Designing a nanobody against a DUF488 domain-containing protein

Our target is a protein containing DUF488, a domain of unknown function.

The target sequence: MGIRIVRLGSERSPDEGPRIGTVRRPPRGVPRTEFARQNWYDLWYPNLAPSVETMKLGQQAGDAAKWQIFAKRFLAEMRQPDAARTIALLATLSHHANFSLGCYCQDESRCHRSILRTLLKDCQASILS

The starting nanobody: QVQLQESGGGLVQAGGSLRLSCAASGTISRLYLMGWYRQAPGKEREFVATILGADGINYADSVKGRFTISRDNAKNTVYLQMNSLKPEDTAVYYCAVYAPSRSNPYRFTDYWGQGTQVTVSS

Modelled complex:
């Protein structure tokens, strides 16, 4: 049982379970009825995505120095009560169910899903990949 | 209240190695972003390396492959192993942690150490 950290739009793993889109915006040009079929996500959950302001910093993060500024802002946002409690909840559930969290970026190391991976690990989540 | 103290700086010849340590006093969470920054004379302070938890490591391009950041949570200490040192690495190195402010636990701020001098001679 566990969480997979995935890129939205990628092929589903066997027994992946529900795919949760931790993104602010839906995929461009895709009808809502196609989101699950095209492997974008089964559930939209923007509460674990960067705010609009923090996304602007990430859009400018072309190097490691700018990335660390984005990471600081996103970390502060994920420490707010609702986000922090959600992360703890998902970490607990990961021992009893399979599901995935994802975002659009190709490179996980420059995407907020890498920070979510770290926060889930700190909450003792079962992380498969 | 977080207080940070760097140690391990000094004078070394180019190609040499140094290991910096940053001891934190007070309560430090694994969820706090910790790292190293440096400032050469006449230049702005620049990012060197950060660590979040066990796996969230990020390096400046100029030090990647030569420097290694690590963390010992039991000792509340972060380290910077610096290998293949170059004269352009000469700077005051500052340890920092990004953590909740004293006045508002939902607002984060940087806490800084006093710095340790690293000088790399040619």

The site is mostly helical. It runs along the target from A64 through Q68, K72, L75 and R79 to P81, and takes in a second stretch from I115 to D122. Numbering is sequential along each chain, rather than by an antibody scheme. Every structure and binding effect here is computed, and however plausible, none has been measured.

Each round mutates the nanobody and compares the result with the current lead, the best design so far. We begin with the starting sequence in that role.

1. D110G, in CDR3, is predicted to be severely damaging. The aspartate forms a salt bridge with target K72, and glycine has no side chain to offer in its place. The model no longer finds a convincing placement for the nanobody, which suggests that this charge pair helps anchor the complex.

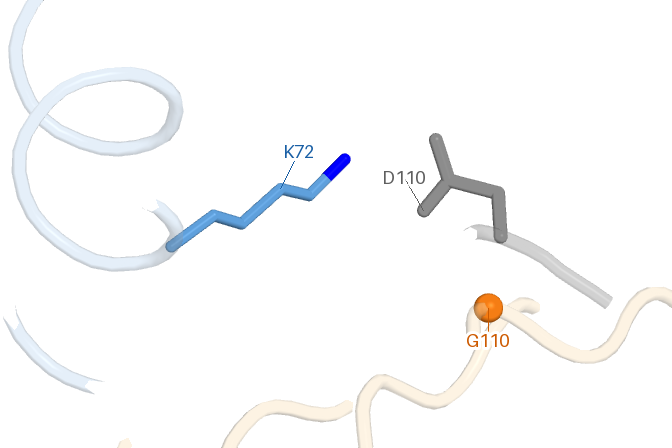
D110G beside target K72, with the old side chain in gray, the new one in orange and target residues in blue. Throughout, dashed lines are the polar contacts of just the one model drawn; a bond that most other predictions lack is treated as absent in the text.

2. With D110H, predicted binding is reduced. Histidine rests against target K72 and hydrogen bonds to it, but the salt bridge is gone, and the nanobody's Y37 stops packing against target Q68. A polar partner apparently replaces only part of what a negative charge gives this lysine.

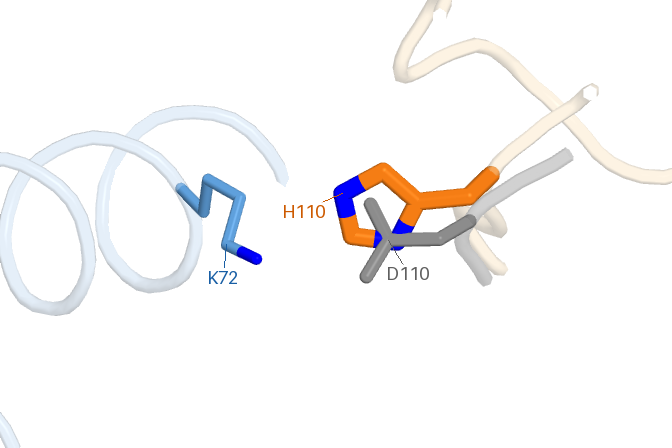
D110H and target K72.

3. L52F, in CDR2, is predicted to be neutral. Leucine lies against target L75 and T118, and phenylalanine keeps both while reaching I115. This largely hydrophobic patch seems to have room for a ring without rewarding it, so we keep leucine.

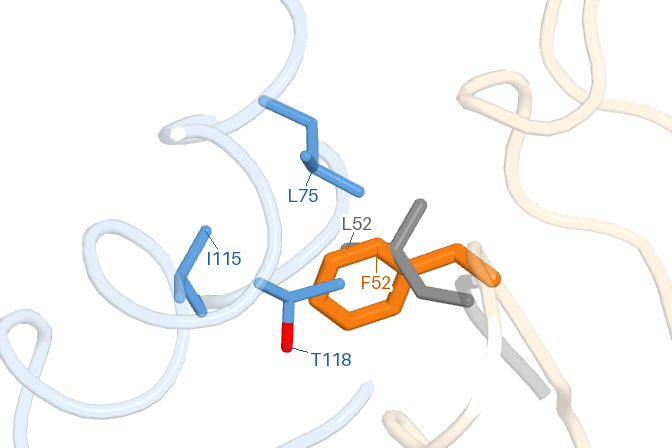
L52F with target L75, I115 and T118.

4. L31P, in CDR1, comes out ahead in the prediction. Leucine touches target R79, L119 and D122, whereas proline settles against L75 and L119, both nonpolar. Around it, the nanobody's R30 and P105 gain backbone hydrogen bonds to target R79, and its P100 packs against that same arginine. The benefit may come from this wider reseating of the loops. L31P joins the current lead.

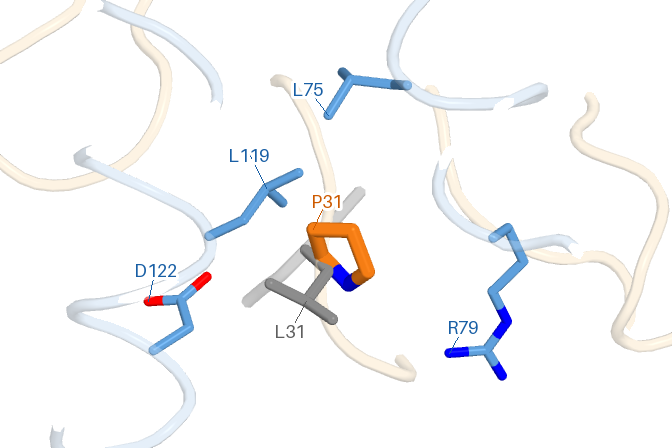
L31P among target L75, R79, L119 and D122.

5. G53L, in CDR2, is predicted to be deleterious. Glycine only grazes target T118, while leucine presses on both T118 and D122. The nanobody's Y32 also gains contacts with target L75, L119 and D122. However, P31 loses its hold on those two leucines, and R30 loses its backbone hydrogen bond to target R79. The added bulk seems to push CDR1 into a less favorable arrangement.

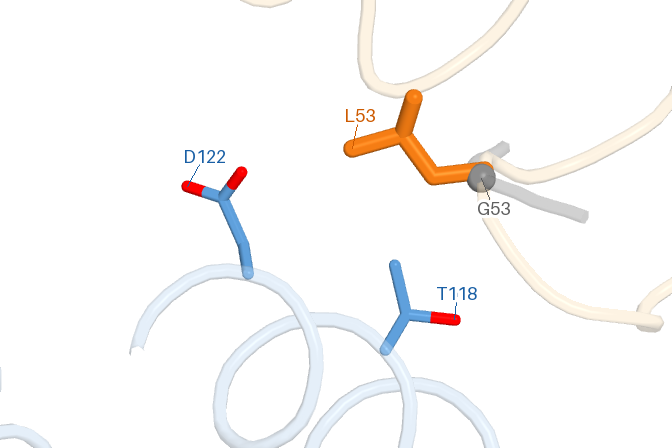
G53L next to target T118 and D122.

6. With L52H+Y106Q, predicted affinity falls sharply. In the current lead, L52 covers target L75, I115 and T118, while Y106 in CDR3 lies on target Q80 and P81 and makes a backbone hydrogen bond to Q80. The double mutant yields no reliable bound structure. Both mutations put a more polar group where there was a packing surface, and we cannot apportion the loss between them.

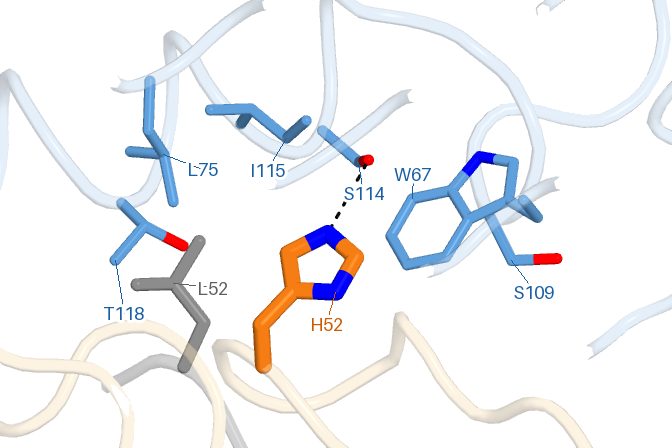
L52H with target W67, L75, S109, S114, I115 and T118.

7. P31R+F108Y leaves predicted binding essentially unchanged. Arginine gives up proline's contacts with target L75 and L119 and forms a salt bridge with D122, though it also sits near the positive charge of target R79. In CDR3, tyrosine covers target L75, A76 and R79 just as phenylalanine does. Elsewhere, the nanobody's Y37 gains a hydrogen bond to target K72, and R30 loses its bond to target R79. Neither mutation is kept.

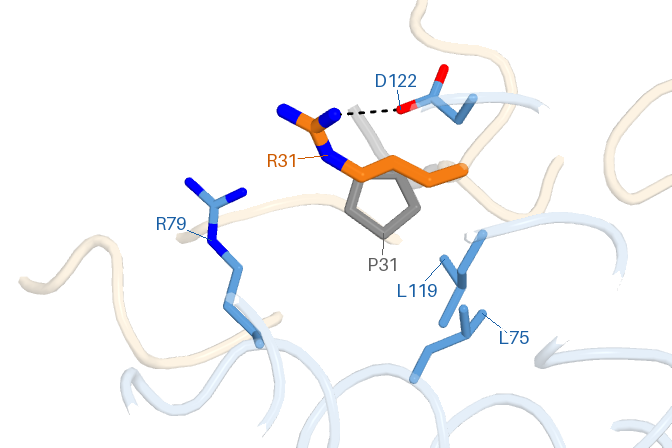
P31R with target L75, R79, L119 and D122.

8. P31R alone is predicted to be tolerated, with no real gain. We see the same trade: a salt bridge to target D122 replaces hydrophobic packing, with like-charged R79 close by. Y37 and R30 change as before, and the nanobody's F108 slips off target L75. Gains and losses appear to cancel, so proline stays. Comparing this with the previous round suggests that F108Y makes little difference.

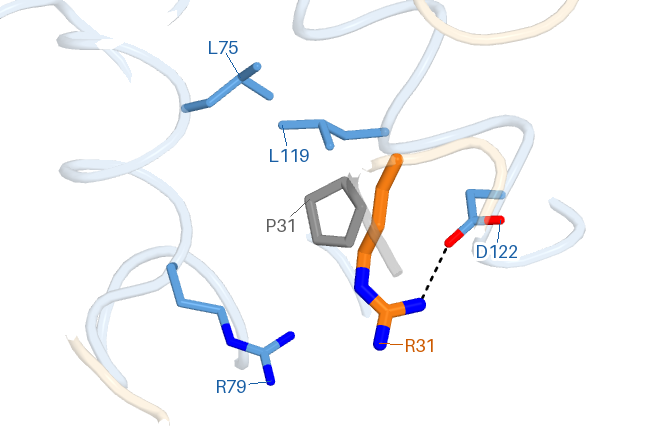
P31R on its own, near target L75, R79, L119 and D122.

9. G53T+D55Q, both in CDR2, comes out behind in the prediction. Threonine packs against target T118, which glycine only brushes, but the nanobody's P31 loses contact with target L75. Glutamine hardly reaches target K121, where aspartate makes a salt bridge. Crowding at 53, the lost charge at 55, or both could be responsible.

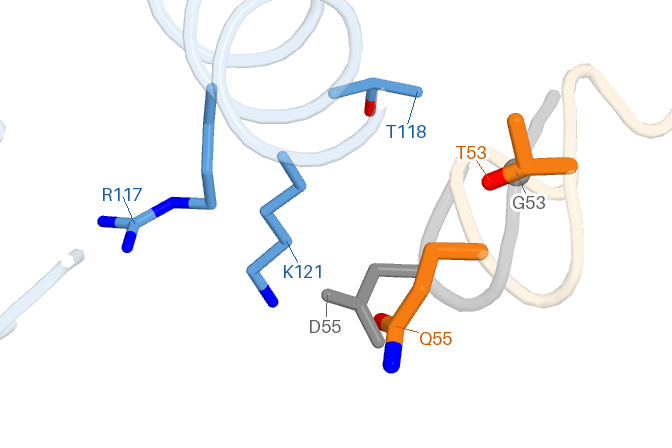
G53T+D55Q with target R117, T118 and K121.

10. Predicted binding is reduced by Y98H, in CDR3. Tyrosine lies against target K72 and hydrogen bonds to its backbone, and the shorter histidine keeps only the packing. Although the nanobody's F108 now touches that lysine, P105 and Y106 lose their backbone hydrogen bonds to target R79 and Q80, and Y106 leaves target P81. The tyrosine's reach may help position the rest of the loop.

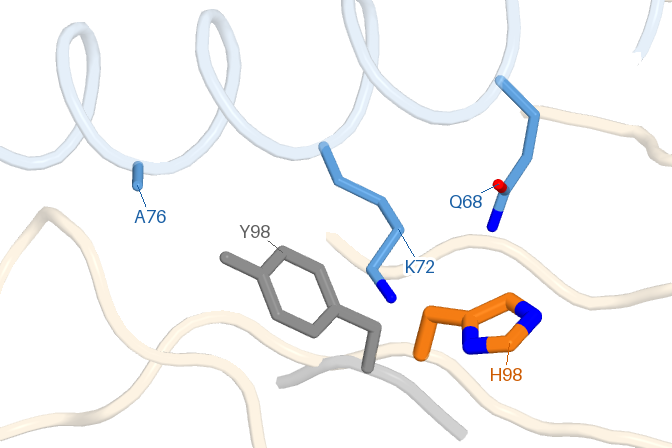
Y98H with target Q68, K72 and A76.

11. Y98V is predicted to be strongly deleterious. Valine has neither the ring that lies on target K72 nor the hydroxyl that can reach its backbone, and no dependable pose emerges. Taken with histidine, this suggests that a ring preserves part of the interaction and that tyrosine's hydrogen bond adds to it.

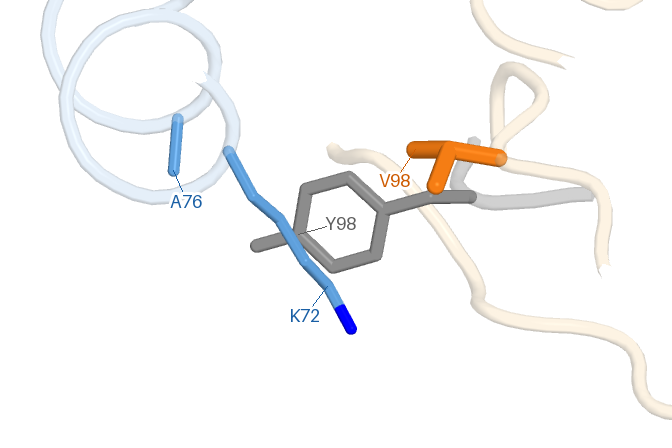
Y98V with target K72 and A76.

12. Y106W is predicted to be neutral. Tryptophan keeps the backbone hydrogen bond to target Q80 and the packing on P81, while its other packing contact moves from Q80 to R79. Either aromatic side chain seems to serve at this edge of the site, and tyrosine stays.

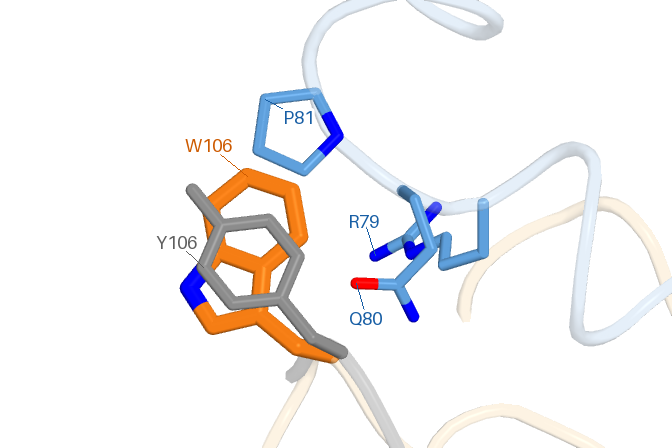
Y106W against target R79, Q80 and P81.

13. With N104D+F108L, both in CDR3, predicted affinity rises. Neither asparagine nor aspartate at 104 makes a lasting contact with the target. Leucine at 108 covers the same target residues as phenylalanine, L75, A76 and R79, and the nanobody's Y106 stops packing on target Q80. These contacts do not explain the gain, and neither mutation is tested alone. Both enter the current lead, alongside L31P.

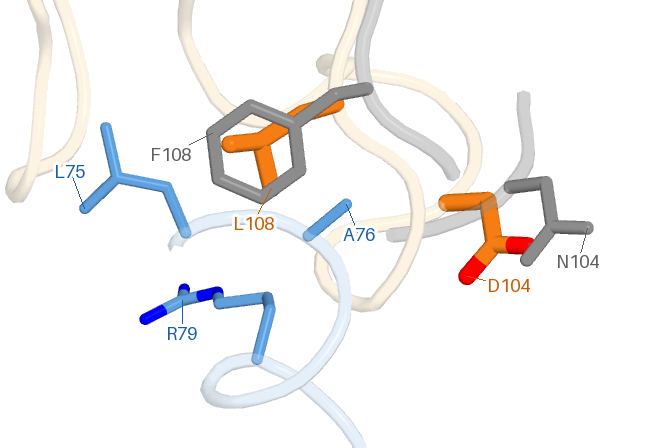
N104D+F108L, with target L75, A76 and R79.

14. G53L, now on the updated lead, is predicted to be damaging. Leucine again reaches target T118 and D122, where glycine makes only a glancing contact with T118. This time the nanobody's R30 comes away from target D122, and its L52 from target L75. In both backgrounds, filling this space seems to dislodge useful neighbors.

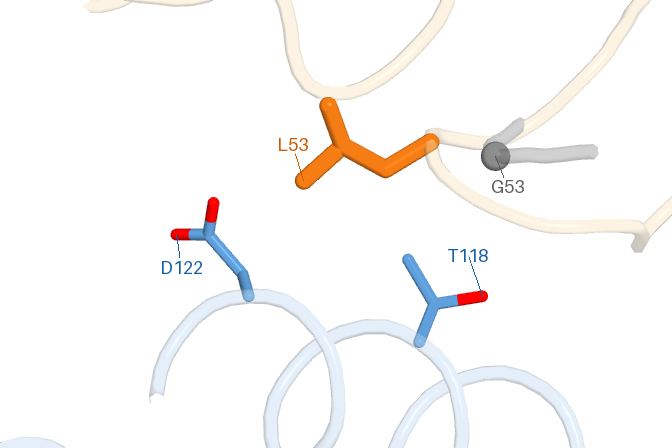
G53L in the updated lead, beside target T118 and D122.

15. R30K, in CDR1, leaves predicted binding about where it is. Lysine, like arginine, rests on target D122 and makes a backbone hydrogen bond to target R79. Both side chains are long and positive, and a main-chain bond need not depend on which is present. Arginine remains.

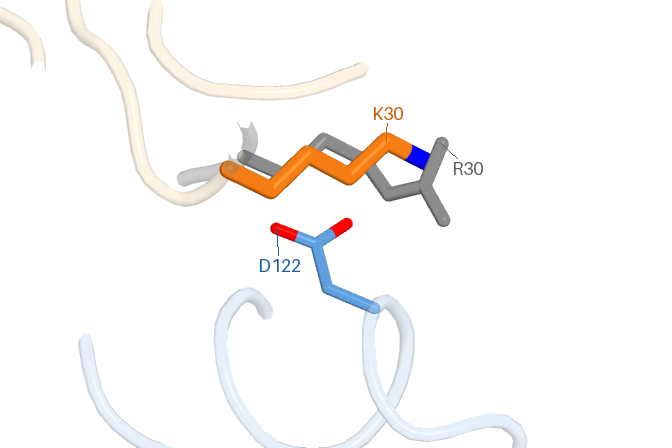
R30K and target D122.

16. T109Y, in CDR3, comes out behind in the prediction. Neither side chain holds a steady contact with the target, yet the nanobody's R30 loses its packing on target D122, and Y106 loses its backbone hydrogen bond to target Q80. The effect is presumably indirect, perhaps through the shape of the loop.

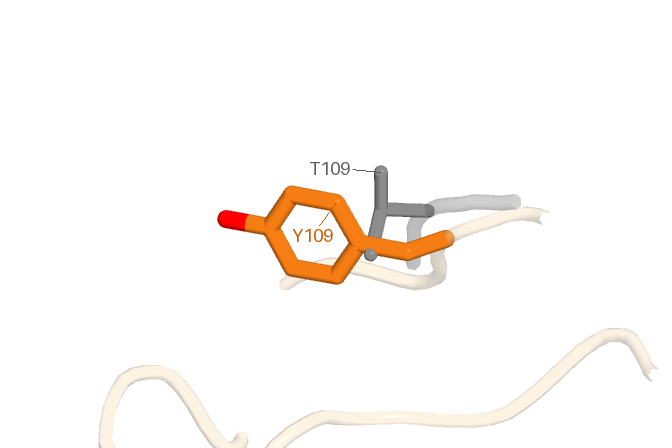
T109Y, with no target residue close enough to be drawn.

17. For P100V+Y106L, both in CDR3, predicted affinity falls. Proline packs against target R79, while tyrosine covers target P81 and bonds to Q80 through the backbone. Their replacements merely skim R79. Farther away, the nanobody's L52 leaves target L75, its N58 loses target A64 and W67, and its R30 comes near the like charge of target R79. The interface appears to loosen broadly, though we cannot blame either mutation alone.

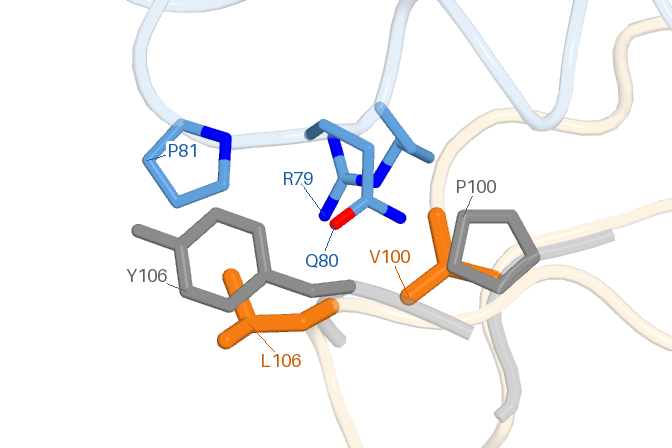
P100V+Y106L with target R79, Q80 and P81.

The best design overall is therefore the lead from round 13, carrying L31P+N104D+F108L. It comes out far ahead of the starting nanobody in the prediction, and its interface is modelled with confidence.

Its sequence: QVQLQESGGGLVQAGGSLRLSCAASGTISRPYLMGWYRQAPGKEREFVATILGADGINYADSVKGRFTISRDNAKNTVYLQMNSLKPEDTAVYYCAVYAPSRSDPYRLTDYWGQGTQVTVSS

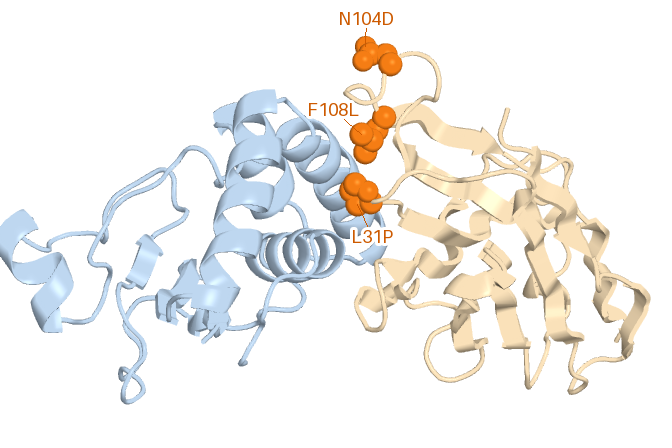
The final complex, with the target in pale blue, the nanobody in pale orange and the side chains that differ from the start as orange spheres.

So what does this target want from a binder? Around target K72, the predictions favor a negative charge and a tyrosine: the nanobody's D110 supplies the salt bridge, and Y98 packs on the lysine and bonds to its backbone.

Over target L75, A76, I115, T118 and L119, they favor nonpolar packing from binder positions 31, 52 and 108. Proline does better than leucine at 31, although arginine matches it by pairing with target D122. Leucine or phenylalanine serves at 52. Leucine at 108 is favored together with aspartate at 104, with their separate contributions unknown.

Along target R79 to P81, the favored design makes backbone hydrogen bonds from binder positions 30, 105 and 106, with arginine or lysine at 30, proline at 100 and a large aromatic at 106. The nanobody's Y37, F47 and N58 cover target A64 to Q68, but their alternatives remain untested.

The predictions argue against removing the charge at binder position 110, shortening Y98, adding bulk at G53, or putting tyrosine at 109. They also disfavor the paired changes L52H+Y106Q, G53T+D55Q and P100V+Y106L. On this surface, an extra contact is worth little if it displaces the ones already there.